The binder covers a broad surface of YtxJ, a bacillithiol system redox-active protein from a Flavobacteriaceae bacterium. That surface takes in the target's N-terminal strand, the hydrophobic face of the helix after it, and a second exposed strand flanked by polar and charged side chains.

Target sequence: MRIHSKEDFLSVFDKIVSHFDNMSWFFKKKKKESEYLNDLHKEYIKLSYQRPQVLFKHSHKCGTSTWVLREFNEMLEGVDCSFDFVLINVFDKRPLSNELSRVLDIPHQSPQVLVLKNGKVTDHASHGHILQLNITHLLC

Starting binder, a 92-residue minibinder: GKEFYMRIIYENGEFLVEKNMSDEEIKKFISSLSEEKRKIYKEDFLLFRRNFLEALESESKEEVLAISKIKDIYYGIYKKNGKLYGEFRLIA

The two are predicted to dock like this:
Amino acid sequence: MRIHSKEDFLSVFDKIVSHFDNMSWFFKKKKKESEYLNDLHKEYIKLSYQRPQVLFKHSHKCGTSTWVLREFNEMLEGVDCSFDFVLINVFDKRPLSNELSRVLDIPHQSPQVLVLKNGKVTDHASHGHILQLNITHLLC
Amino acid sequence: GKEFYMRIIYENGEFLVEKNMSDEEIKKFISSLSEEKRKIYKEDFLLFRRNFLEALESESKEEVLAISKIKDIYYGIYKKNGKLYGEFRLIA
Repeated sequence: MRIHSKEDFLSVFDKIVSHFDNMSWFFKKKKKESEYLNDLHKEYIKLSYQRPQVLFKHSHKCGTSTWVLREFNEMLEGVDCSFDFVLINVFDKRPLSNELSRVLDIPHQSPQVLVLKNGKVTDHASHGHILQLNITHLLC
Repeated sequence: GKEFYMRIIYENGEFLVEKNMSDEEIKKFISSLSEEKRKIYKEDFLLFRRNFLEALESESKEEVLAISKIKDIYYGIYKKNGKLYGEFRLIA
């Protein structure tokens, strides 16, 4: 199905979400859910109690960051355990990048990987050191 | 087992949405899950939605933007050849 507006596209998601609540999608409290999801850094911290969160701060304007990201994604392909990976473009998502650095008390760098488990950073690495992480051990 | 699958392709203001189930089939499938599973899977679907919406405004290019792997759910968000892709799978 082809959809030509963001609003109509969002209705596809809202309808599916309404099925999880076993309610009509147009009676749903979407304002409160939208406000809850606006603090995305808190969602990653919350999810880290269920499975590891791998947050990769990336500068798309830096060739080194791009190369490290590609090699790191290849390392992730071999992981057969539960995890989330999220790319954080430090220019597009600057508020998220700043809040993560502040809340987790890890100085910002790019490229930088943060591994979150149970609400804490269990490992982090920057630049070329990212490729030295034993990622399977950290996620399994 | 039964699987819900959704794929999204975005290019130049247009969304192509593919699902393996009708809206009524999706409702039935989700209703068959335990209450505990519905809560967990709702959180993952909301995160997929949010990461896909964030990816629409990203200056990132041919890159993996988000992955989620758990036993019963997978989603991936990536860019390739100027298109943004989103895939979501739920196995009951």

The binder's second strand pairs with the backbone of target M1 and I3, and its third strand with target F83, F85 and L87. Its first strand and two helices share the helical face that carries target F9, F13, I16, V17 and F20. Each variant mutates the binder and is compared with the best design so far. All structures and effects on binding here come from computation, not experiment.

K42M+F45M+L47A comes out far behind the starting design in the prediction. Binder M42 gives up the lysine's salt bridge to target D21, M45 touches target F20 in place of V17, and A47 no longer reaches the target's own L47. The binder also shifts on the target. Any of these changes could contribute to the loss.

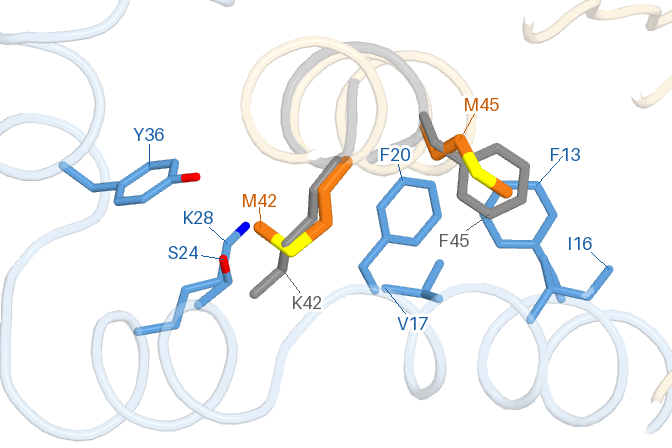
K42M and F45M near target F13, I16, V17 and F20, with old side chains in gray, new ones in orange and target residues in blue. The close-ups each come from a single predicted structure, whose polar contacts are dashed; the text follows the consensus of the predictions, so the two can differ.

I67L gives a predicted loss. The leucine keeps the backbone hydrogen bond and side-chain contact with target F85 but loses touch with target F83. Isoleucine branches next to the backbone and generally favors strands, so it may suit the binder's third strand better.

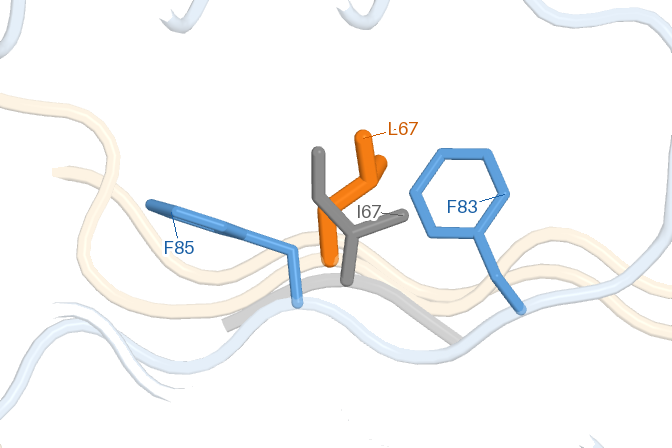
I67L beside target F83 and F85.

With F15I+I26K+I67V, the predicted loss is large. Both strand positions keep their backbone pairing, but binder I15 loses contact with target K6, and V67 no longer rests against target F83 or F85. Binder K26 still meets target I16 and adds H19. The smaller strand residues may cover the target less well, though the new charge could also be costly.

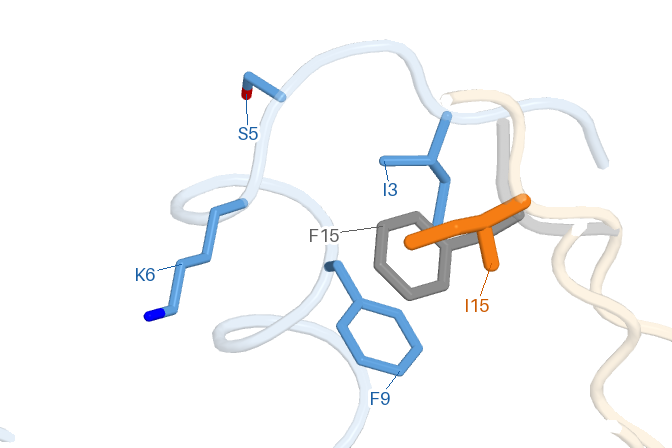
F15I with target I3, S5, K6 and F9.

K27R+F45E+I70D falls behind in the prediction. Binder R27 stays against target H19, and D70 trades contact with target R51 for a hydrogen bond to S82. Where binder F45 lies against target F13, I16 and V17, the glutamate only grazes the helix. A carboxylate on this hydrophobic patch is a plausible cause, but the variant does not isolate it.

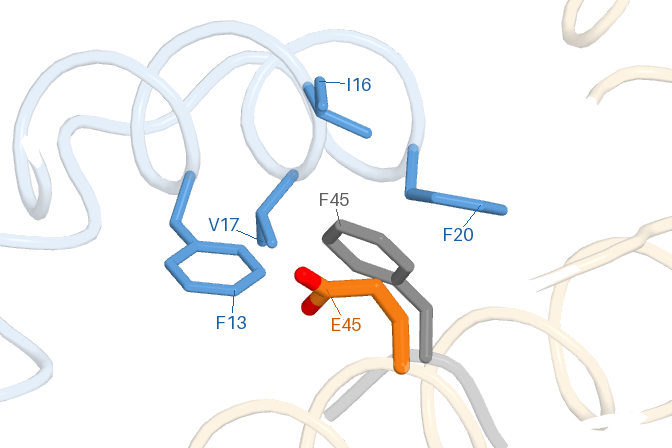
F45E facing target F13, I16, V17 and F20.

D44E alone brings a large predicted loss. Binder D44 forms a salt bridge with target R51, whereas the longer glutamate engages target Y36 and K93. The binder shifts, and its second helix loses contacts with target D21, L40 and L47. In this setting, the new polar partners apparently do not make up for the original arrangement.

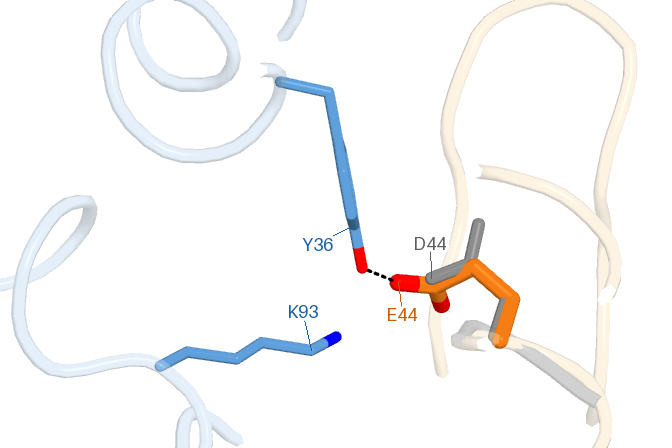
D44E with target Y36 and K93.

F52V also lands far behind in the prediction. The valine, in the binder's second helix, still touches target F9, while contacts with target R2, L47 and D92 drop away elsewhere. It probably covers F9 less fully than an aromatic ring does, and valine is also less at home in a helix.

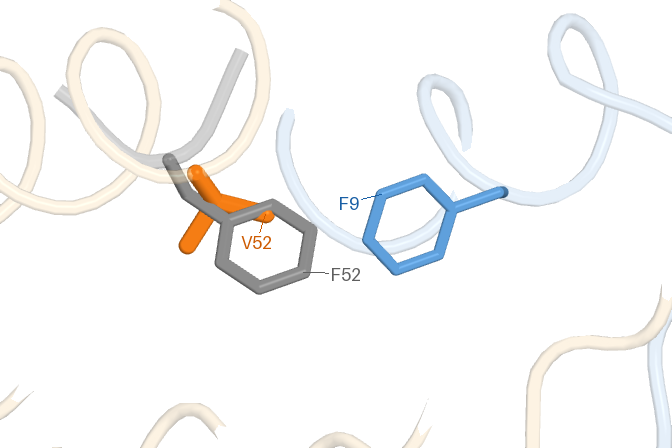
F52V next to target F9.

For R50K+A66K+S68T, the result is a predicted loss. Binder K66 gains a salt bridge to target D84 and lies against V86, and T68 preserves the serine's hydrogen bond to target D84. However, binder K50 only brushes target L40, where the arginine makes steady contact, and side chains of the third strand lose touch with target F83 and L87. These losses may outweigh the added charge pair.

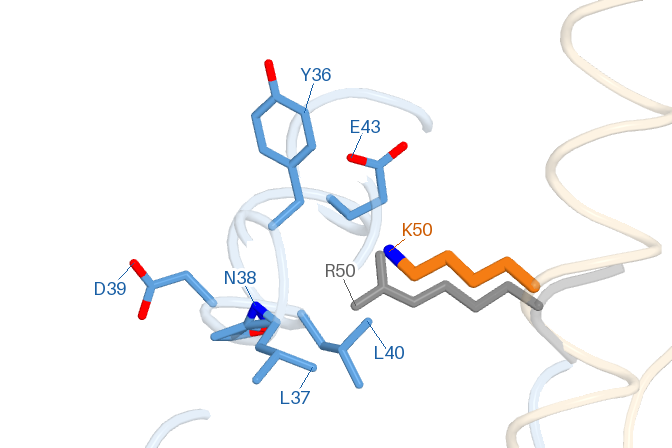
R50K near target Y36, L40 and their neighbors.

V17I+D44E produces a large predicted loss. Binder I17 keeps its backbone bond to target M1 and extends its side-chain contacts from target F9 to M1, I3 and V12. Binder E44 again leaves target R51 for Y36 and K93. Since D44E does similar harm alone, this says little against the isoleucine.

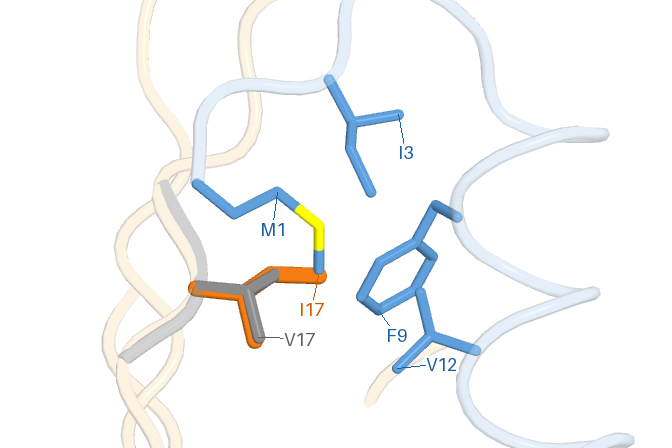
V17I among target M1, I3, F9 and V12.

R38W+E43Q+A66L comes out far behind in the prediction. Beforehand, binder E43 hydrogen-bonds to target Q50, R38 just reaches target F20, and A66 sits lightly by target F85 and V86. The mutated binder cannot be placed reliably on the target, so there are no new contacts to explain the result.

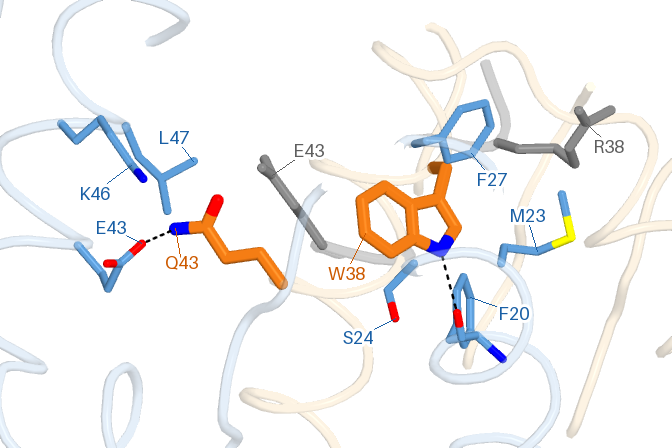
R38W and E43Q, with target residues including F20, F27, K46 and L47.

V17I+S60E comes out ahead in the prediction. Binder I17 adds target I3 and V12 to the valine's contact with F9. In the loop before the third strand, binder E60 keeps the hydrogen bond to target N89 and also leans on target L87, while nearby binder E63 gains a salt bridge to target R70. Either mutation could be responsible, and both are carried forward in the best design so far.

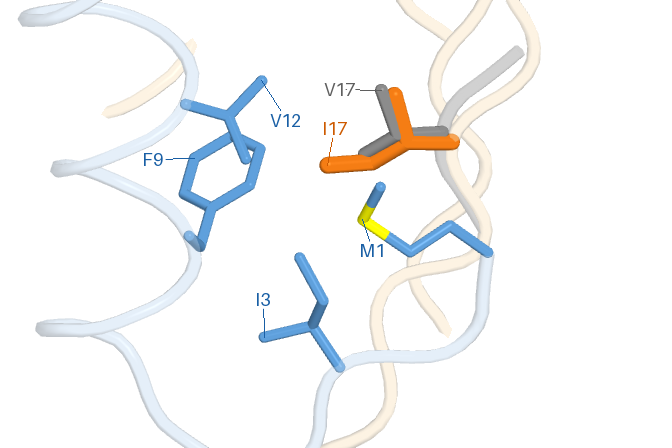
V17I with target M1, I3, F9 and V12.

On that background, F15Y+F45W+K71Q gives a predicted loss. Binder Y15 adds contacts with target S5 and K6, and Q71 makes a hydrogen bond involving the backbone with target S82. Binder W45 loses target V17, and around it binder M6 parts from target F13 and I16, as does binder I26 from I16. The larger ring may be crowding its neighbors off the helix.

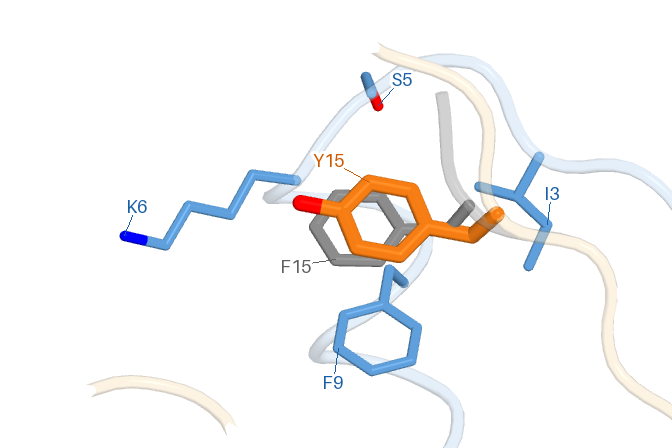
F15Y beside target I3, S5, K6 and F9.

I67L, now added to V17I+S60E, shows a large predicted loss. This time the leucine retains target F83, F85 and the backbone hydrogen bond, although binder M6 and E59 lose contacts with target F13 and D92, respectively. The local contacts do not explain the outcome. A preference for isoleucine's shape would fit both leucine variants better than the loss of target F83 would.

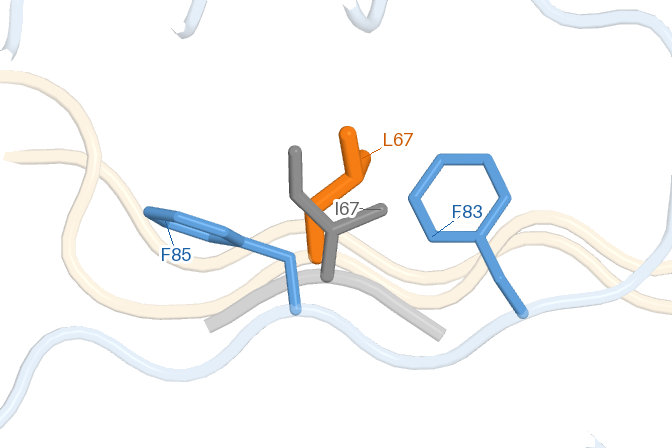
I67L against target F83 and F85.

The prediction puts I67D+I70E far behind. Binder D67 holds the backbone bond to target F85 but loses the side-chain contacts with F83 and F85, and binder E70 leaves target R51 to hydrogen-bond with S82. Aspartate is a poor strand former and a poor partner for aromatic faces, which makes it the likelier cause.

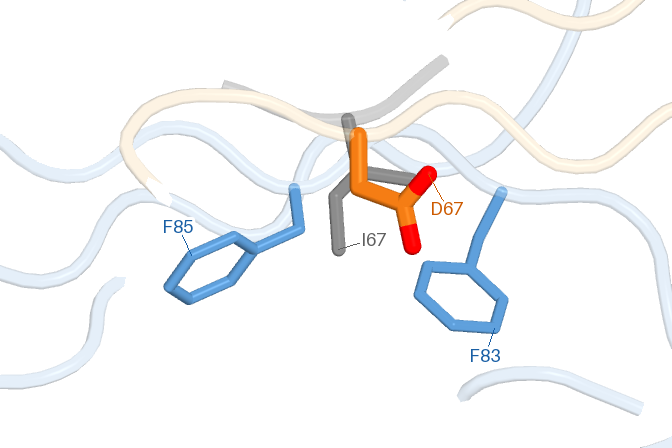
I67D with target F83 and F85.

F15Q+K19E results in a large predicted loss. Binder Q15 still touches target F9 but loses both the backbone hydrogen bond and the side-chain contact with target I3. Binder position 19 is at the fringe of the interface before and after. Weakened strand pairing is a reasonable reading, though the charge reversal may matter too.

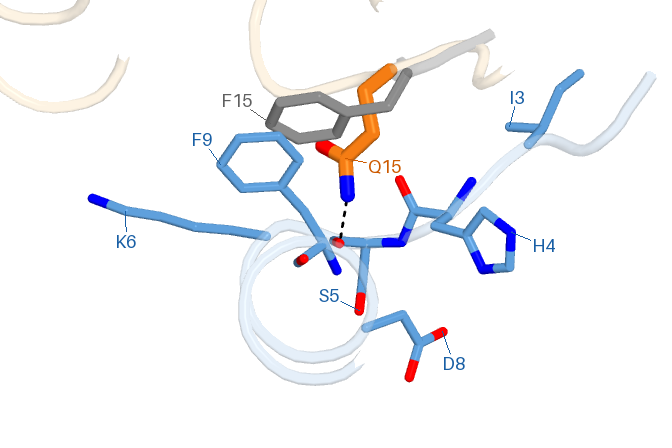
F15Q near target I3, H4, K6 and F9.

F15Y+A66G likewise trails far behind in the prediction. Binder Y15 keeps target I3 and F9 and adds K6, while G66 gives up the alanine's light touch on target F85 and V86. The binder shifts, and its D44 loses the salt bridge to target R51. Glycine may loosen the third strand, but tyrosine appears in two losing variants and cannot be cleared.

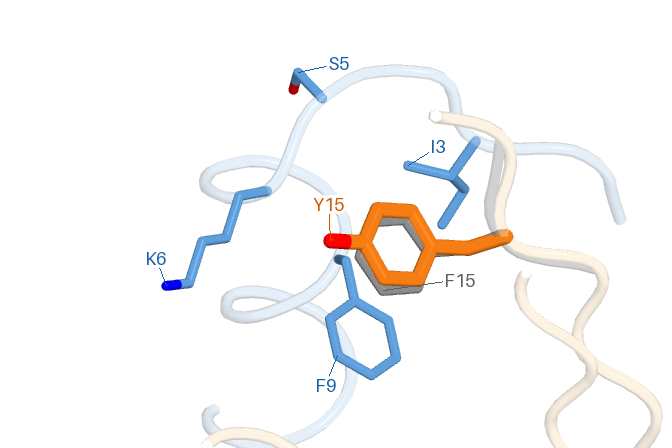
F15Y with target I3, S5, K6 and F9.

I70G yields a predicted gain. The isoleucine, in the loop after the binder's third strand, lies against target R51, whereas glycine only skims R51 and S82. Elsewhere, binder R50 gains a hydrogen bond to the backbone of target Y36, binder N51 gains one to target Y44, and binder E14 settles against target R2. Less bulk or a more flexible turn may let the rest of the binder seat better. I70G joins V17I+S60E in the best design so far.

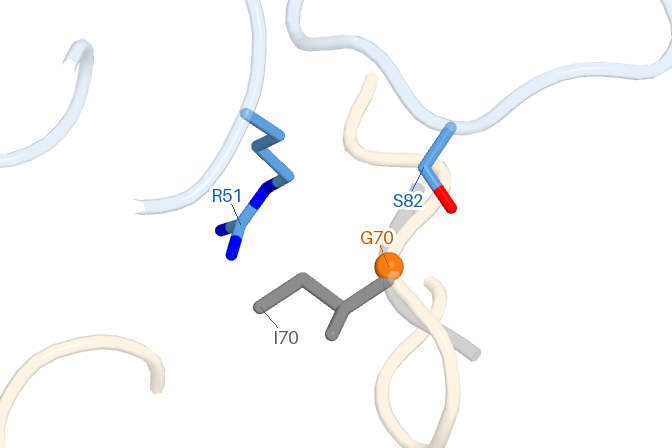
I70G beside target R51 and S82.

D23W+S58R+E63Q comes out behind in the prediction. Binder W23 exchanges a salt bridge with target K15 for hydrophobic contact with M1, V12 and I16, and binder I26 loses its hold on that target helix. Binder R58 lacks the serine's hydrogen bond to target D92, and Q63 lacks the salt bridge to target R70. The added hydrophobic contact seems not to repay these losses.

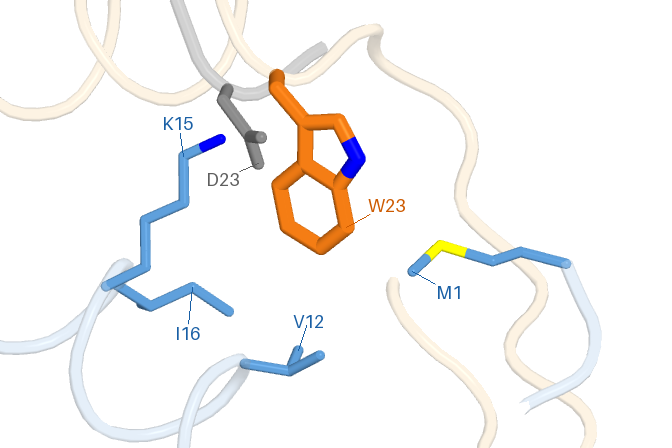
D23W among target M1, V12, K15 and I16.

I17V+D44E+L47K delivers a predicted gain. The restored binder V17 keeps target M1 and F9 but lets go of V12. Binder E44 now retains the salt bridge to target R51. Binder K47 still lies along target L47 and adds a salt bridge to target D84, despite sitting near the like charge of target R51. Binder E57 also pairs with target K6. The lysine, or the earlier S60E and I70G, may help the glutamate stay with target R51, but no variant separates these effects. All three mutations are kept.

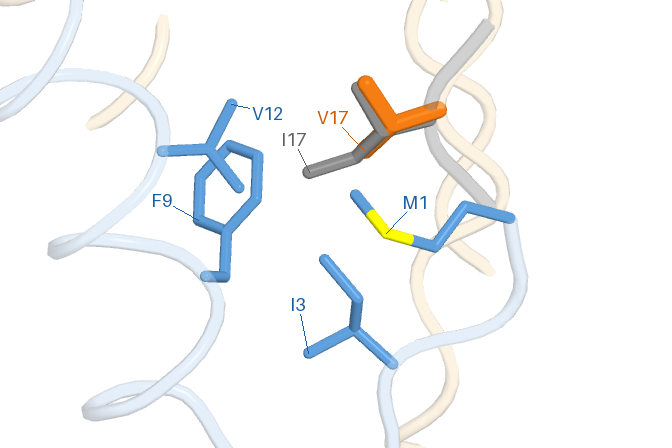
I17V with target M1, I3, F9 and V12.

R38Y leads to a large predicted loss. The arginine hardly reaches target F20, while the tyrosine hydrogen-bonds to its backbone and lies against target F20, M23, S24 and F27. These richer contacts do not account for the loss, and binder R38 stays.

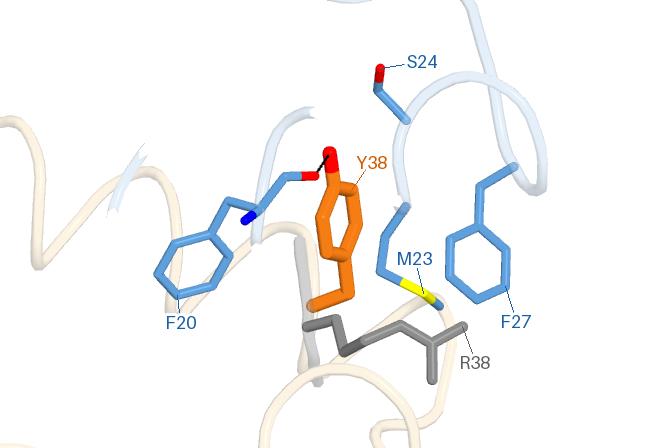
R38Y near target F20, M23, S24 and F27.

The best design overall carries D44E+L47K+S60E+I70G. It comes out far ahead of the starting design in the prediction, and its interface is modelled with confidence.

Final sequence: GKEFYMRIIYENGEFLVEKNMSDEEIKKFISSLSEEKRKIYKEEFLKFRRNFLEALESEEKEEVLAISKGKDIYYGIYKKNGKLYGEFRLIA

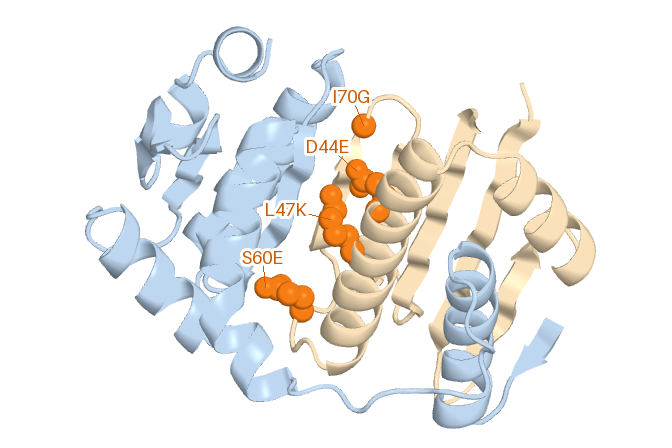
The whole final complex, with the target in pale blue, the binder in pale orange and side chains that differ from the start as orange spheres.

The predictions favor a binder that pairs with both target strands and covers the hydrophobic helix face. Binder F15 and V17 pair with target I3 and M1, while binder L65, I67 and K69 pair with target L87, F85 and F83. Single mutations give the clearest support for isoleucine over leucine at binder position 67, and for phenylalanine over valine at 52, against target F9. Phenylalanine also looks preferable at binder positions 15 and 45, although their replacements always come with other mutations. Binder position 17 accommodates valine or isoleucine.

Around this core, the predictions favor an acid at binder position 44 that stays paired with target R51, and glycine at binder position 70. Binder K47, reaching target D84, and E60, reaching target L87 and N89, each belong to a favorable combination. Changes to avoid include acids facing the target's aromatic patches from binder positions 45 and 67, aromatic residues at 38, and glutamate at 44 in a setting where it turns away from target R51. Extra contacts alone are an unreliable guide on this surface: a tyrosine that adds them brings a large predicted loss, while removing a loop side chain brings a predicted gain.